# Nanobody design against a Bacillales helix-turn-helix domain protein

Target: MTKLEFLRRSRGLSQVELAERLGVHPTIIVHIERGYRKPYPKIREALADFFGISEARLFHEDGWPQKVDFENVV

Starting nanobody (both chains are numbered sequentially): QVQLQESGGGLVQAGGSLRLSCTTSGLTGPIYIASWFRQAPGEEREFVGAILWSDPVTDYADSVKGRFTISRDNAKNTFYLQMNSLKTEDTAVYYCAAQYFRMGSDEFGYRYWGQGTQVTVSS

Co-folded model of the target and the binder:
């Protein structure tokens, strides 16, 4: 699961709803979440701005989507 | 009937701590994502944090990161919000919510919500 998918689901948003708020086609969201597409810088910025977080929390330095990782489980 | 019930709210001084609990009942399957939201008077409900139930990955709103911690107890069907270093701006009604994972069940966001518990942080 990508961090994008986790964040989207956590806020109760569908892929279509997120795409509408970004002004992009829903397939862009689907492909990013599945790791099929490296989004352009403008799309990464829009996603980061929408969630109110830095791009580095969603994307690697090369622009590919980050996957969820196990945090320190206490 | 699926039900979520918050507890642990109250009045606390700034810098203090509270632990909220959300007890779930009537679920016909596993929780997928459990979350906390809050709503201050005259404001929209805002995201606080969430936990992925099976692989306990968490995420938080920046305004609470480092101060709040979500945890879960699978044996008790309960999840928690530990709130530390509370500020007056944390004053709100806190709601728990859950997504039950089924194919196609995510299309409308959270189906199950608690009734809310008041948290008041005084200076």
């Amino acid at each position: 699961m990508t961090k994008l998918e986790f964040l989207r689901r956590s806020r109760g948003l569908s892929q279509v709803e997120l795409a509408e708020r970004l002004g992009v086609h829903p397939t862009i969201i689907v492909h990013i979440e599945r790791g099929y597409r490296k989004p352009y810088p403008k799309i990464r910025e829009a996603l980061a701005d929408f969630f109110g977080i830095s791009e580095a929390r969603l994307f690697h330095e090369d622009g590919w989507p980050q996957k969820v990782d196990f945090e320190n489980v206490v | 009937q699926v039900q979520l019930q918050e507890s642990g709210g109250g009045l606390v001084q700034a810098g203090g701590s509270l632990r909220l609990s959300c007890t779930t009942s009537g679920l016909t399957g596993p929780i997928y994502i459990a979350s906390w939201f809050r709503q201050a008077p005259g404001e929209e409900r805002e995201f606080v944090g969430a936990i992925l139930w099976s692989d306990p990955v968490t995420d938080y709103a920046d305004s609470v990161k480092g101060r709040f911690t979500i945890s879960r107890d699978n044996a008790k069907n309960t999840f928690y919000l530990q709130m530390n270093s509370l500020k007056t701006e944390d004053t709100a009604v806190y709601y728990c919510a859950a997504q039950y994972f089924r194919m196609g069940s995510d299309e409308f966001g959270y189906r199950y919500w608690g009734q809310g518990t008041q948290v008041t942080v005084s200076s």

Every structure and binding outcome here is computed, and none has been measured.

## CDR2 and CDR3

Does the variant with D55→S and E107→R outperform the starting binder? D55 in CDR2 rests against target F70, while E107 in CDR3 has no lasting contact. Yes, it is predicted to bind better and becomes the current lead. S55 stays against F70, R107 grazes target S14, and the binder's framework F37 meets target R11. These modest differences do not clearly explain the gain.

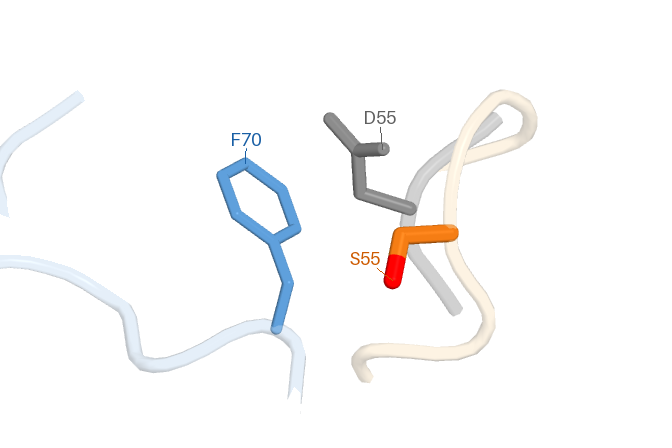
D55→S beside target F70, with the old side chain gray, the new one orange and the target blue. Only one of the repeated predictions is pictured each time, with dashes for its possible hydrogen bonds; the text goes by what most predictions agree on, which may be fewer bonds.

What is the likely effect of T58→D, R102→H and Y110→V? T58 in CDR2 grazes target F6. In CDR3, R102 forms a salt bridge with target E5, and Y110 lies against target S10 and G12, hydrogen-bonding to the S10 backbone. The prediction is a loss in binding. The binder shifts, and neither H102 nor V110 holds a contact, so losing those polar anchors may be responsible.

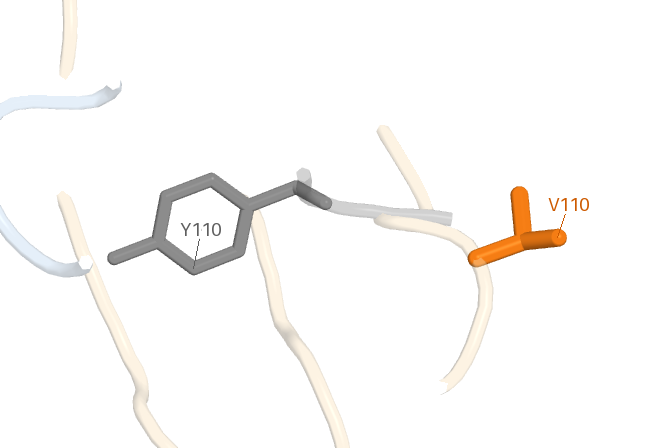
Y110→V, with the old binder overlaid on the new pose and no target residue close enough to draw.

Do R107→F and Y110→F cost us anything? R107 only brushes target S14, whereas Y110 bonds to the target backbone. Yes, predicted binding falls. Neither phenylalanine stays in contact, and binder Q99 loses its bond to the target R9 backbone, although binder S35 gains one at S10. The missing tyrosine hydroxyl is a plausible cause.

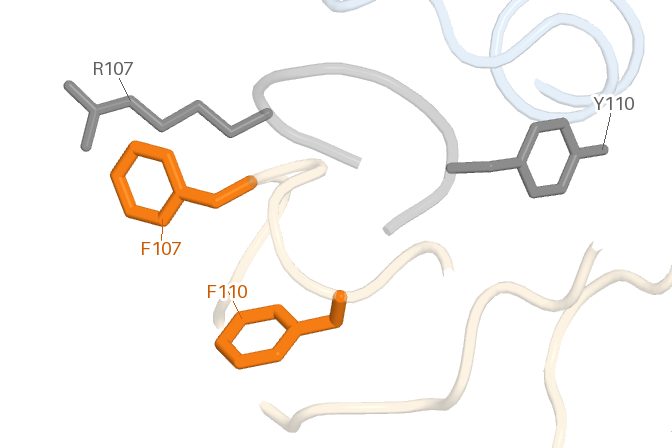
R107→F and Y110→F, with the old binder overlaid on the new pose and no target residue close enough to draw.

## The loops around target F6 and R9

Would Y32→M, V57→G and Y110→R make binding tighter or looser? Y32 in CDR1 touches target M1 and R9, V57 in CDR2 meets target F6, V68 and V73, and Y110 sits at target S10. Much looser, by prediction, with no reliable placement for the binder. Glycine removes a hydrophobic side chain, but any of the three changes could contribute.

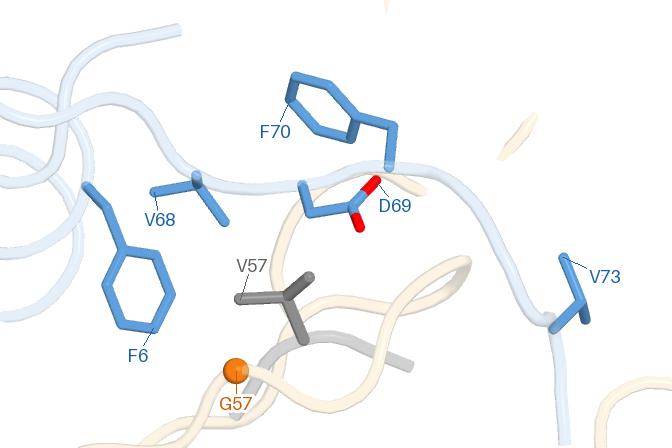
V57→G near target F6, V68 and V73.

Does a variant with I33→P and T58→F beat the current lead? I33 in CDR1 leans on target R9, and T58 skims target F6. No, it is predicted to fall far short, and its position is uncertain. Proline may distort CDR1, or phenylalanine may be too bulky at 58.

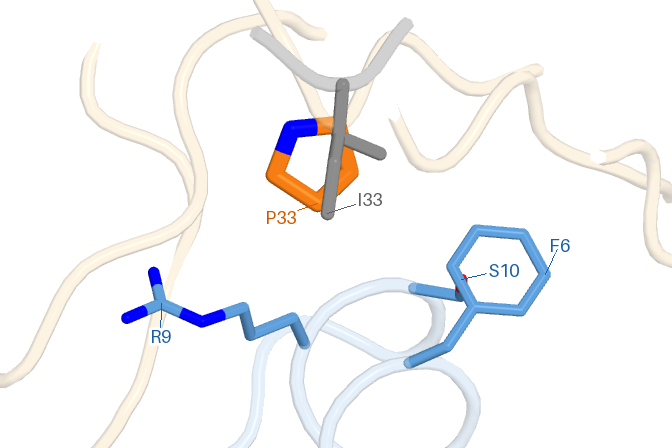
I33→P overlaid on the earlier pose, near target F6, R9 and S10.

What should we expect from Y32→A and D59→N? Y32 contacts target M1 and R9, while D59 in CDR2 touches target F6 and L7 and pairs with target R11. A large loss is predicted, and no convincing complex emerges. Alanine offers little surface and asparagine has no charge, but their effects cannot be separated.

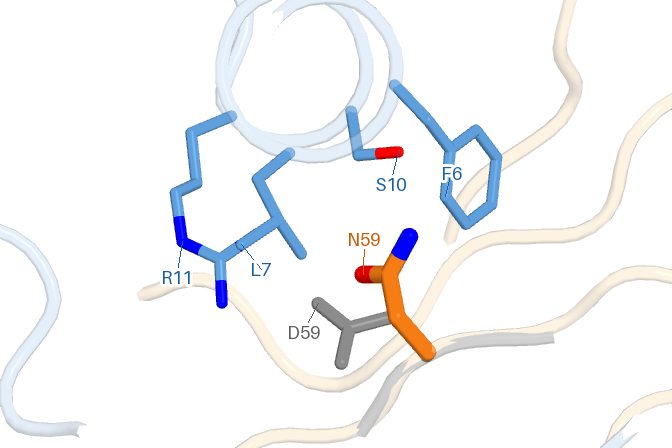
D59→N overlaid on the earlier pose, near target F6, L7 and R11.

Is there a price for S35→I and L52→K? S35 in CDR1 lightly touches target S10, and L52 in CDR2 nestles against target M1, F6 and F70. Yes, predicted binding drops steeply, leaving no dependable pose. Lysine probably suits this oily patch poorly, and isoleucine may add crowding.

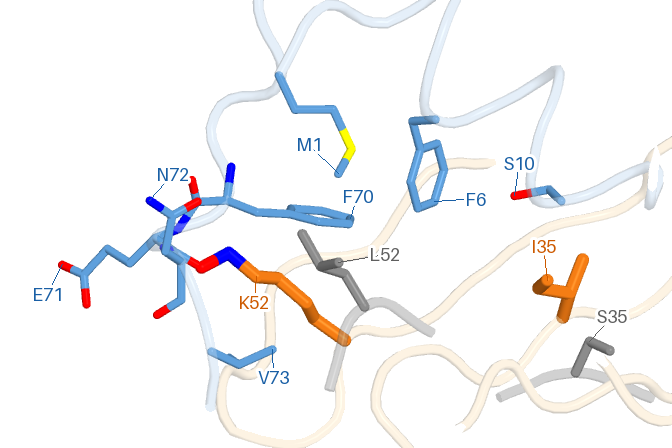
S35→I and L52→K near target M1, F6, S10 and F70.

Do L52→D and Q99→V tighten or loosen the grip? L52 covers that same patch, and Q99 in CDR3 hydrogen-bonds to the target R9 backbone. The modelled grip is far looser, and the binder finds no clear position. Burying aspartate is probably costly, and valine's side chain cannot make the hydrogen bond.

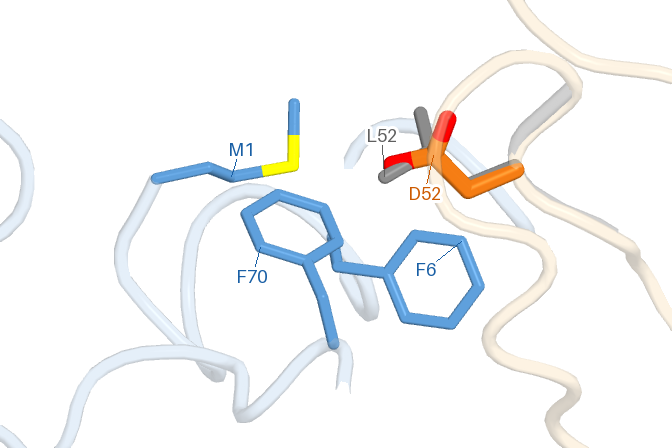
L52→D overlaid on the earlier pose, near target M1, F6 and F70.

Can L52→V with Y110→L outperform the current lead? The old residues engage target M1, F6 and F70, and target S10 and G12, respectively. No, predicted binding is much weaker, with no trustworthy pose. Hydrophobicity alone seems insufficient, since valine has less reach and leucine lacks a hydroxyl.

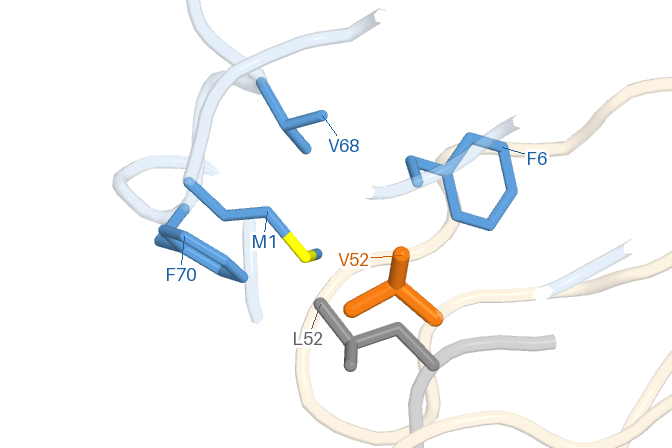
L52→V near target M1, F6, V68 and F70.

What is likely to follow from I33→G and R102→H? I33 touches target R9, and R102 pairs with target E5 while lying near the like-charged R9. Predicted binding falls sharply, and the placement is unresolved. Lost packing, a floppier CDR1 or a missing salt bridge could each contribute.

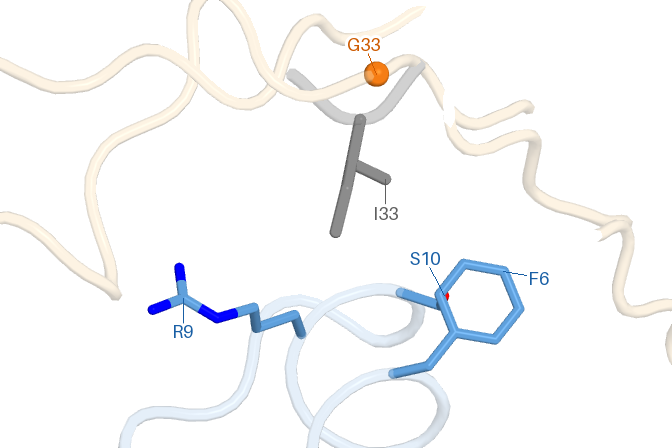
I33→G overlaid on the earlier pose, near target F6, R9 and S10.

## CDR2 and its neighbors

Do V57→L and D59→S cost any binding? V57 touches target F6, V68 and V73, and D59 has the salt bridge to target R11. No, predicted binding improves, and this variant becomes the current lead. L57 keeps those contacts and adds target N72 and V74, while S59 hydrogen-bonds to R11. Binder K65 also no longer sits near the like-charged target R57. Leucine's longer reach probably helps, and the salt bridge appears dispensable.

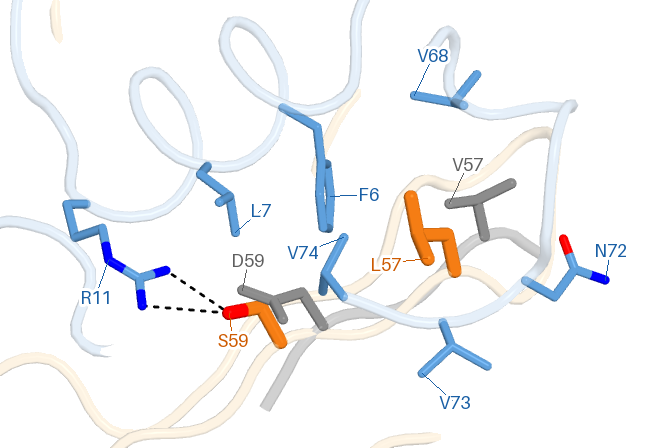
V57→L and D59→S among target F6, R11, V68 and N72 to V74.

Is binding tighter or looser with T58→F and Y110→H? T58 grazes target F6 and V74, and Y110 now bonds to the backbone of both target R9 and S10. It is predicted to be far looser, with no settled pose. Histidine may be too short for those bonds, though T58→F has also accompanied a large loss before.

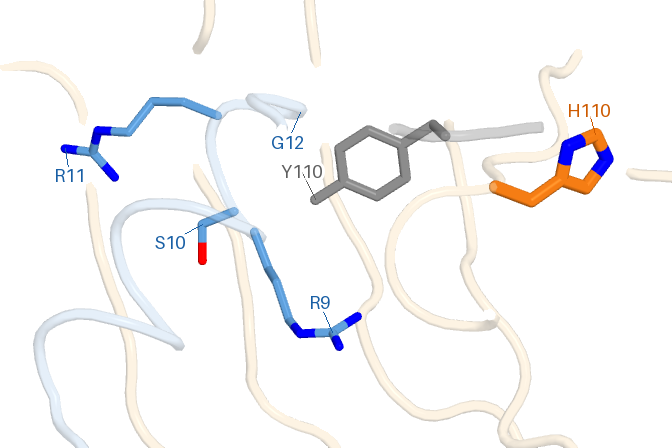
Y110→H overlaid on the earlier pose, near target R9 to G12.

Does combining L52→N, S59→A and D106→E improve on the current lead? L52 meets target M1, F6 and V68, S59 bonds to target R11, and D106 in CDR3 brushes target R9. No, computed binding is much poorer, and no credible arrangement appears. Asparagine brings polarity to a hydrophobic patch and alanine removes a hydroxyl, either of which might explain it.

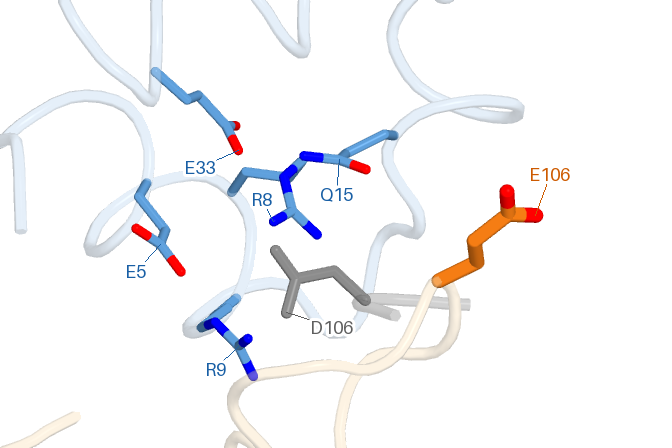
D106→E overlaid on the earlier pose, near target E5, R8, R9 and E33.

## CDR3 and the target loop at G12

What is the likely result of Y32→L, F101→A and F108→G? Y32 touches target M1 and R9, while neither CDR3 phenylalanine has a stable contact. A large gain is predicted, making this the current lead. L32 keeps M1, A101 stays clear, and G108 skims target G12, L13 and S14. Binder G109 gains a backbone-to-backbone hydrogen bond with G12. Removing bulk may let CDR3 settle closer, although no single change can claim the credit.

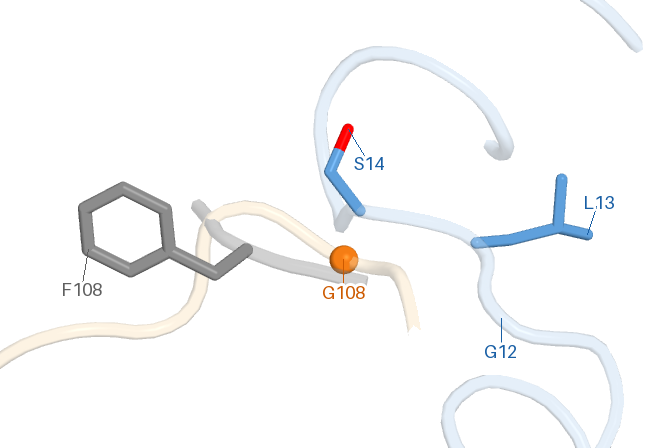
F108→G beside target G12, L13 and S14.

Do we give anything up with S59→I and G108→Q? S59 touches target F6 and bonds to target R11, and G108 lies along the target's G12 loop. Yes, the predicted loss is large, with no reliable pose. Isoleucine cannot replace the serine's bond, and glutamine may obstruct CDR3's close approach.

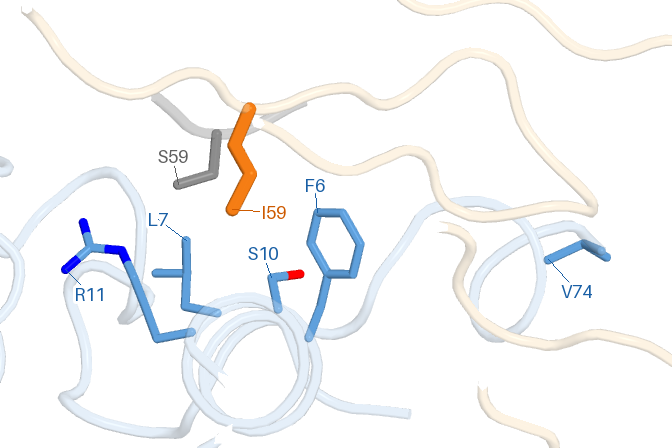
S59→I near target F6, L7, S10 and R11.

## CDR2 at the target's C-terminal tail

Would L57→F and Q99→I bind more tightly or more loosely? L57 spans target F6, V68 and N72 to V74, and Q99 bonds to the target R9 backbone. Neither: predicted binding is about the same, so the current lead stays. F57 leaves the tail for target K3 while keeping F6, and I99 rests against R9. Binder I33 gains contact with target S10, and binder S55 loses a bond to target N72. New packing may offset the losses.

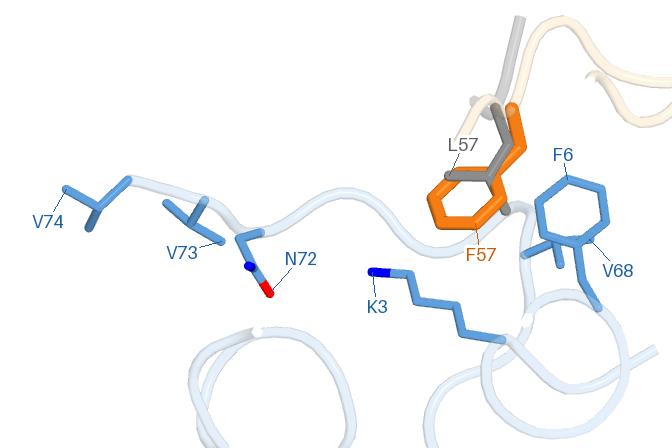
L57→F near target K3, F6, V68 and N72 to V74.

Do L32→V, L57→Y and D106→E outperform the current lead? L32 touches target M1, L57 holds the tail, and D106 now forms salt bridges with target R8 and R9. No, they are predicted to underperform. V32 only grazes target M1 and R9, Y57 meets target K3, F6 and V68 but loses N72 to V74, and E106 trades its salt bridges for a backbone bond with target Q15. Since F57 left the tail without a net loss, positions 32 and 106 may matter more here.

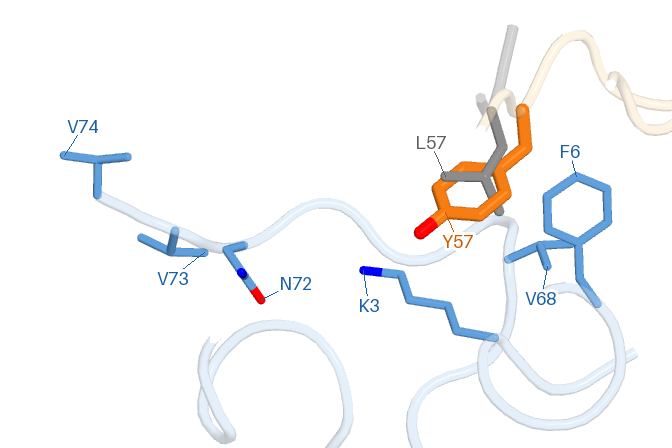
L57→Y near target K3, F6, V68 and N72 to V74.

## What this target wants from a binder

The best design carries Y32→L, D55→S, V57→L, D59→S, F101→A, E107→R and F108→G. It is predicted to bind far better than the starting nanobody, with a confidently modelled interface.

Final sequence: QVQLQESGGGLVQAGGSLRLSCTTSGLTGPILIASWFRQAPGEEREFVGAILWSSPLTSYADSVKGRFTISRDNAKNTFYLQMNSLKTEDTAVYYCAAQYARMGSDRGGYRYWGQGTQVTVSS

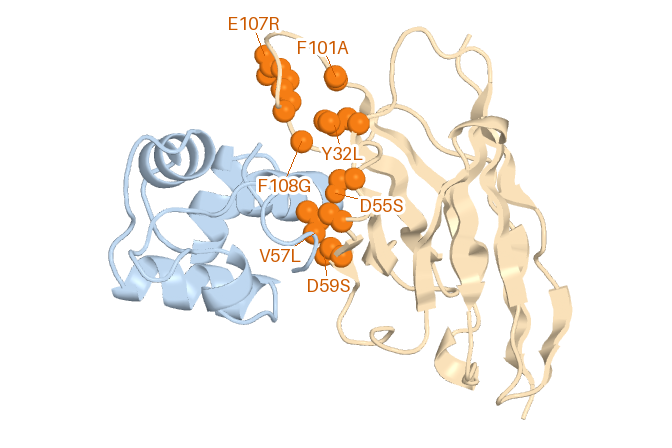
The final complex, with the target pale blue, the binder pale orange and the changed side chains as orange spheres.

Every variant combines changes, so preferences at single positions are inferences. The predictions favor hydrophobic side chains around target M1, F6 and the tail: binder L32, I33, L52 and L57, with phenylalanine apparently tolerated at 57. Small polar serines suit binder positions 55 and 59, bonding to target N72 and R11.

Around target R8 to G12, the predictions favor binder Y110 for its backbone bonds and packing, D106 for its salt bridges, and glycine at 108 beside the G109 backbone bond. Binder F47 and A50 add packing at target S10, while the bond from binder Q99 seems replaceable.

The predictions argue against replacing binder Y110, putting polar or shorter residues at 52, proline or glycine at 33, and bulk at 58 or 108.